# Shaping a minibinder for a Cocleimonas 8-oxo-dGTP diphosphatase

The target, 8-oxo-dGTP diphosphatase from Cocleimonas, or possibly one domain of it: MIIRVAVAAIINQDKEVLIAKRSKDQHQGNKWEFPGGKVEANETSQEALHREIMEELGIDIQSSSEMTSITHEYIEENPDNSKTVILDVFDVRDWRGEPKGVEGQPIRWVTVSEIDDYEFPIANVEIVNIIKHL

The starting binder, 84 residues long: ESVERVIRDIIEIIEEIIELVAEIGDEQLAQFLRDYIREFEEILRRGADLRLLRNVRERMRDLLEYLRHRAEKMRRRRGGRRRR

Predicted starting complex, target first:
């Protein structure tokens, strides 16, 4: 099974990146993540990015560009339950509105030097490394 | 693709966004619409550059798709009766 996820590296003029805290009720709860969501049928990854970011943060992305795609394979004992997750990571520097946790989730602007102080799911660690080398 | 076609498309998108924003009743979304209209008018005033028109059309299509999803979700919470 292939699941495609659009992920935003939202970077402000102070070179801080936006991270959001996962709900304790979600898989790997209480960890931080880069905002984004699953790409649905009949939309592109960029369209999903814009929709998910509006839903989660209440901002209207004005431009984004794909930086990279990261593939993670989750192999399970029953191969019918194995899945491949593809993360399409976008550089986002231009939006309208002020980001806020629309569902009440904590959000934080962090610098590259601060980012190692936060716990991320393993799938997001590659994104951290990419951001450090911008 | 002609400048006139792109302008017509944008006007049609604006008309649908107006209806959806009125249905949803969210002032932040109304402000996003006003900002797009201002941008569109400025592009026209400065010579209707086709590249700029296509770019704003694309971004407005993204907003339109979000608004359609949000309005549909609201209708379902009201007991599922569709408006139209």

The target's site combines a helical face (Gln46, Glu47, His50, Arg51, Met54, Glu55) with loop residues, including Gly58, Asp60, Gln62 and Arg96. The binder approaches it with helices 2 and 3. Every structure and binding change here comes from a computer model of the interface, not from measurement. Each mutant is compared with its parent, the best design up to that point.

## Facing the target's loops

Would F32E hurt the binder's grip? Yes, the prediction is far weaker binding, with no reliable placement on the target. In the parent, Phe32 of helix 2 rests against the target's Met54, Asp60, Arg96 and Gly97. Glutamate gives up that broad ring and probably brings an unwelcome negative charge toward Asp60.

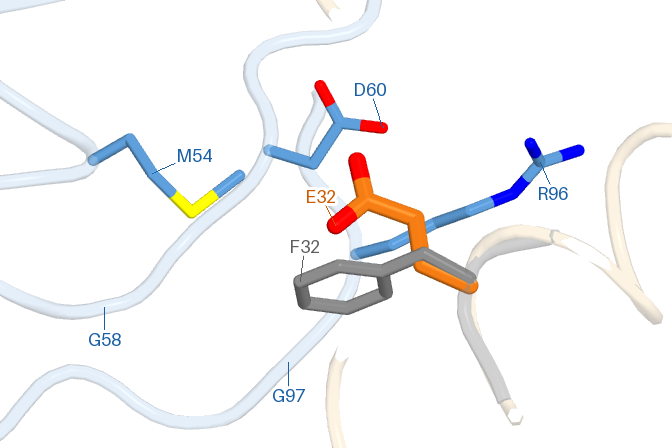
F32E overlaid on the parent's pose near Met54, Asp60, Arg96 and Gly97, with the old side chain gray, the new one orange and target residues blue. Here and below, any dashes link polar atoms that lie close in one sampled model; the description keeps to bonds found in a majority of the models.

Is the R59Y mutant going to bind worse? Yes, much worse in the model, which cannot settle on a bound arrangement. The binder's Arg59, on helix 3, lies against the target's Gln62 and hydrogen-bonds to it. Tyrosine would remove a positive charge near the target's Arg96, but its stiff ring may be unable to reproduce arginine's flexible reach.

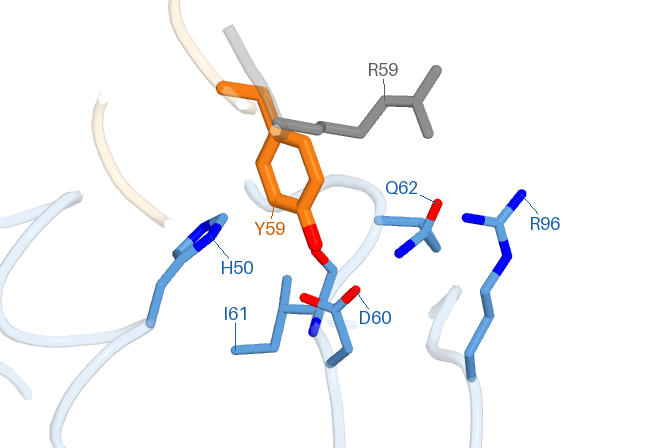
R59Y overlaid on the parent's pose near the target's Asp60, Gln62 and Arg96.

What is the expected effect of Q28D? It should diminish binding sharply, and no convincing complex emerges. The binder's Gln28, on helix 2, hydrogen-bonds to the backbone of the target's Gly58. Aspartate is shorter and has no side-chain hydrogen to donate, so it may not sustain that link.

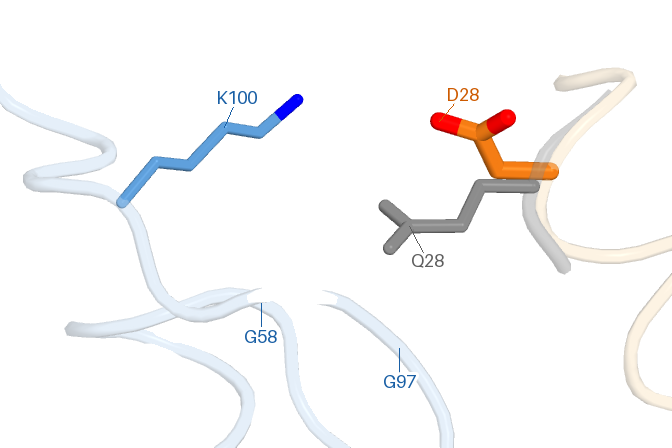
Q28D overlaid on the parent's pose near the target's Gly58, Gly97 and Lys100.

Does the Y36N mutant hold on more tightly? Seemingly not; its predicted grip loosens greatly and its position becomes uncertain. Tyr36, on binder helix 2, hydrogen-bonds to the target's Asp60 and Gln62 while leaning on Asp60 and Arg96. Asparagine can also hydrogen-bond, but probably reaches too short a distance and covers too little surface.

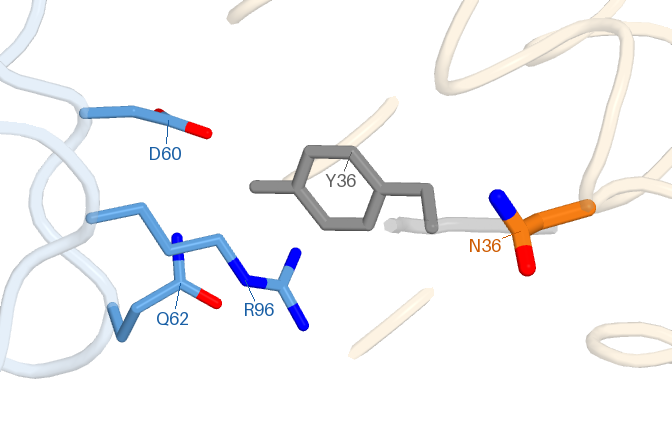
Y36N overlaid on the parent's pose near the target's Asp60, Gln62 and Arg96.

Would Q28I weaken the interaction? Yes, severely, according to the model, which again finds no trustworthy fit. Isoleucine's side chain cannot hydrogen-bond to the target's Gly58. Since neither an acid nor a hydrophobe substitutes, the starting design appears to favor glutamine's neutral, polar tip.

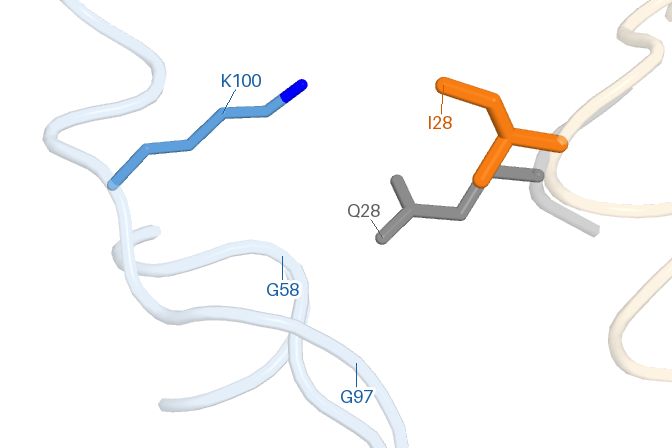
Q28I overlaid on the parent's pose near the target's Gly58, Gly97 and Lys100.

## Along the target's helical face and across to Arg96

Is the D62Y mutant going to bind worse? No, it is predicted to bind far better. Asp62, on binder helix 3, hydrogen-bonds to the target's His50 but sits close to the like-charged Glu47. Tyrosine instead spreads across Gln46, Glu47 and His50, plausibly replacing repulsion with a broad contact.

Elsewhere, the binder's Leu29 now meets the target's Met54, and its Phe32 reaches the target's Ile59. Gln28 loses its bond to Gly58, so that bond is apparently dispensable in this setting. D62Y is carried into the new parent.

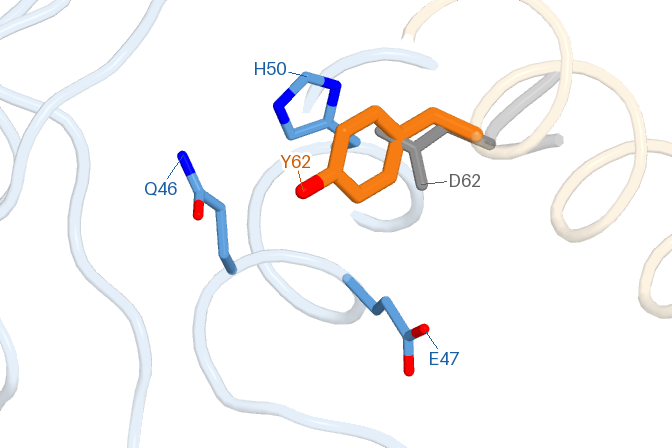
D62Y beside the target's Gln46, Glu47 and His50.

What should D35L do to binding? A steep decline is expected, with no dependable docking position. Asp35, on binder helix 2, lies against the target's Arg96 in the starting design. Leucine may fail because this spot beside a positive charge prefers an acidic or polar group, though so modest a contact hardly explains so large a loss.

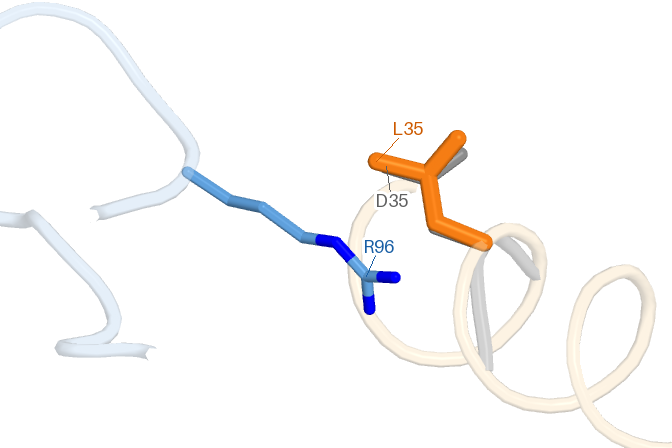
D35L overlaid on the parent's pose near the target's Arg96.

Does the Y62S mutant cling more tightly? Apparently not; the modelled hold is much looser. Where tyrosine covers the target's Gln46, Glu47 and His50, serine only grazes His50. The binder's Leu29 leaves Met54, and its Tyr66 and His69 leave Arg51, although Gln28 regains its bond to Gly58. Serine is uncharged too, so tyrosine's advantage probably depends on its ring as well as its neutrality.

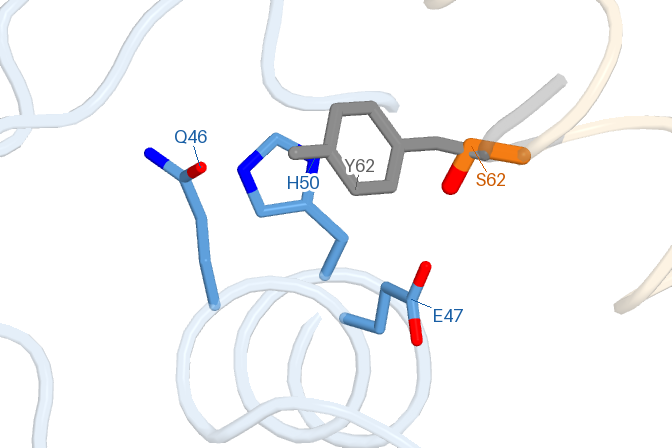
Y62S beside the target's Gln46, Glu47 and His50.

Would E65N hurt the grip? No, it is predicted to improve it. Glu65, on binder helix 3, has no lasting partner, while asparagine lightly brushes the target's Glu43, Glu47 and Arg51. The binder's Gln28 also picks up hydrogen bonds to Gly58 and Lys100. Removing a negative charge near the target's glutamates is a plausible source of the gain. E65N joins D62Y in the parent.

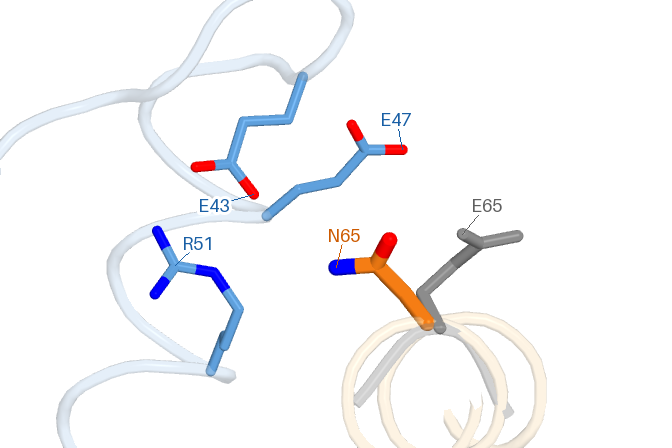
E65N beside the target's Glu43, Glu47 and Arg51.

Is the Y66F mutant going to bind worse? No, the model has it binding better. On binder helix 3, either ring lies against the target's Arg51, Met54 and Glu55, and the substitution costs Gln28 its bonds to Gly58 and Lys100. These contacts do not explain the gain; perhaps tyrosine's hydroxyl is costly to bury without a partner. The parent now carries D62Y, E65N and Y66F.

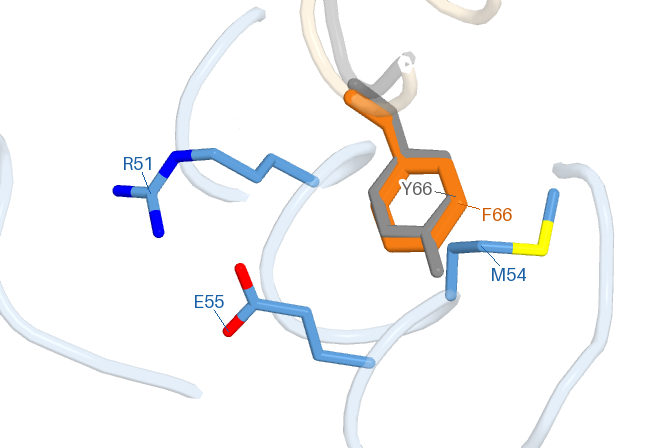
Y66F beside the target's Arg51, Met54 and Glu55.

## Around the target's Arg96 and Gln62

What is the expected effect of D35E? Essentially none. In this parent, Asp35 only skims the target's Arg96, whereas the longer glutamate lies against it and forms a salt bridge. Meanwhile the binder's Phe32 loses touch with the target's Ile59. The changes may cancel, or the added bridge may be worth little. Asp35 stays.

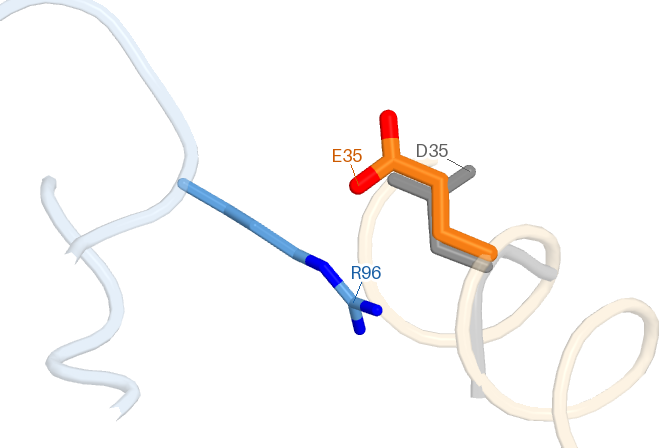
D35E beside the target's Arg96.

Does the Y36E mutant hold on more tightly? Seemingly not; its computed grip is far weaker. Glutamate forms a salt bridge with the target's Arg96, but gives up tyrosine's hydrogen bonds to Asp60 and Gln62 and places a negative charge near Asp60. The binder's Arg59 also loses its bond to the target's Gln62. Together with Y36N, this suggests a need for tyrosine's ring and far-reaching hydroxyl.

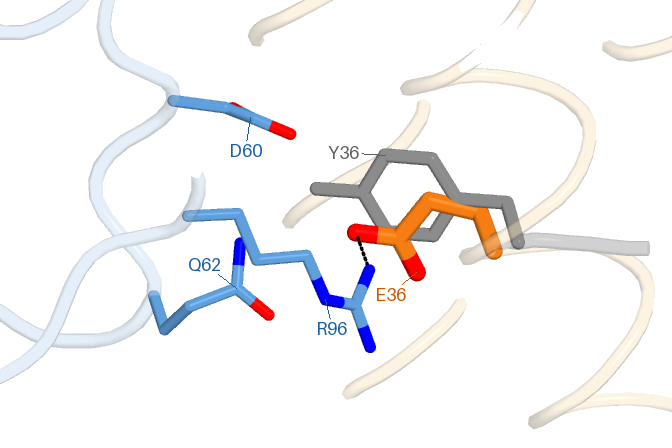
Y36E beside the target's Asp60, Gln62 and Arg96.

Would E39Q hurt binding? Yes, a large loss is predicted. Glu39, on binder helix 2, forms a salt bridge with the target's Arg96, which glutamine scarcely reaches. The binder's Gln28 recovers its bond to Gly58, and its Arg59 no longer sits near Arg96, but neither change compensates. Because the old and new side chains are so similar in shape, charge is probably what matters.

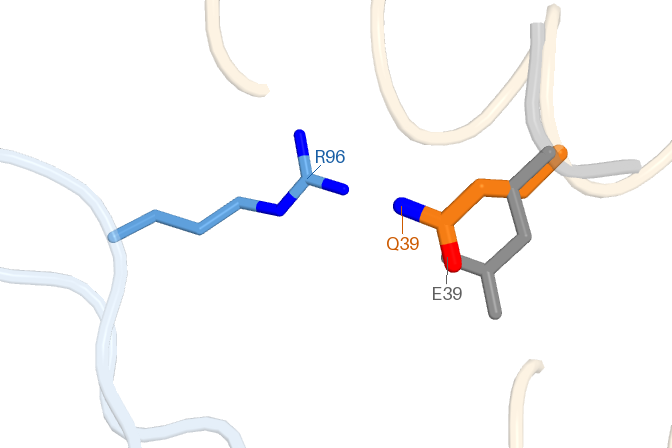
E39Q beside the target's Arg96.

Is R59Y going to bind worse when made in the current parent? Yes, far worse by prediction, again without a credible bound structure. The binder's Arg59 still rests on and hydrogen-bonds to the target's Gln62 in the parent, and the substitutions gathered elsewhere do not seem to make that contact expendable.

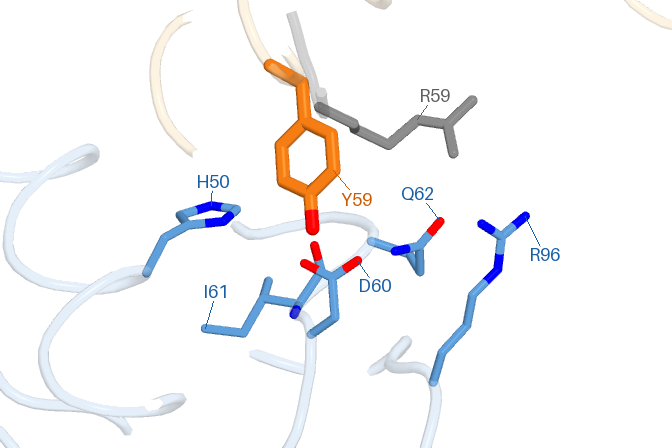
R59Y overlaid on the current parent's pose near the target's Asp60, Gln62 and Arg96.

## Beside the target's Met54 and Glu43

What is F32K expected to do? It should diminish binding. The binder's Phe32 spans the target's Met54, Ile59, Asp60, Arg96 and Gly97, while lysine keeps only Met54, and the binder's Leu29 slips off that methionine. With both charged replacements faring poorly, this position appears to need a broad, nonpolar side chain.

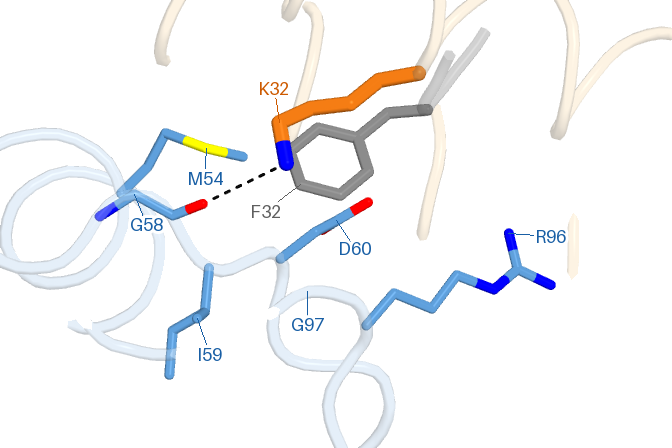
F32K beside the target's Met54, Ile59, Asp60, Arg96 and Gly97.

Does the N65E mutant grip more tightly? Seemingly not; its predicted hold loosens. In this parent, Asn65 hydrogen-bonds to the target's Glu43, whereas the restored glutamate finds no stable contact. The reversal agrees with E65N: a neutral amide seems to suit this acidic neighborhood better.

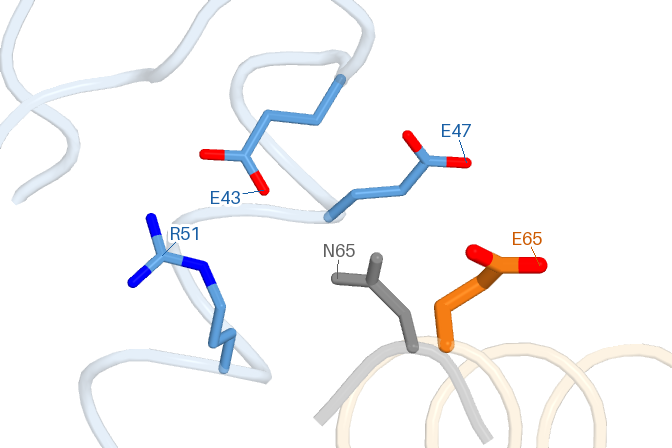
N65E beside the target's Glu43, Glu47 and Arg51.

## The whole interface

The best design carries D62Y, E65N and Y66F. Its interface is modelled with confidence, and it is predicted to bind far better than the starting binder.

Its sequence: ESVERVIRDIIEIIEEIIELVAEIGDEQLAQFLRDYIREFEEILRRGADLRLLRNVRERMRYLLNFLRHRAEKMRRRRGGRRRR

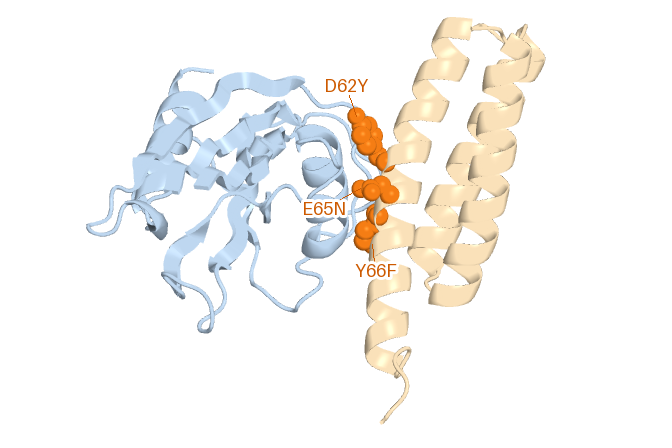
The final complex, with the target pale blue, the binder pale orange and the side chains that differ from the start shown as orange spheres.

Against the target's helical face, the predictions favor aromatic rings and neutral groups. The binder's Tyr62 covers Gln46, Glu47 and His50, its Phe66 covers Arg51, Met54 and Glu55, and its Asn65 bonds to the nearby Glu43. The binder's Leu29 and His69 add contacts with Met54 and Arg51, respectively, though neither is varied.

Toward the loops, the predictions favor the broad ring of the binder's Phe32, the ring and hydroxyl of Tyr36 against the target's Asp60 and Gln62, Arg59 reaching that same glutamine, and a negative charge at Glu39 for the target's Arg96. Either acid serves at binder position 35, and glutamine is the safest choice at 28, although its hydrogen bonds come and go.

The predictions argue against acids at binder positions 28, 36, 62 and 65, either charge at 32, small side chains at 36 or 62, and a neutral amide at 39. They also disfavor isoleucine at 28, leucine at 35 and tyrosine at 59, so greasy or bulky side chains seem to pay only where this target offers them a suitable surface.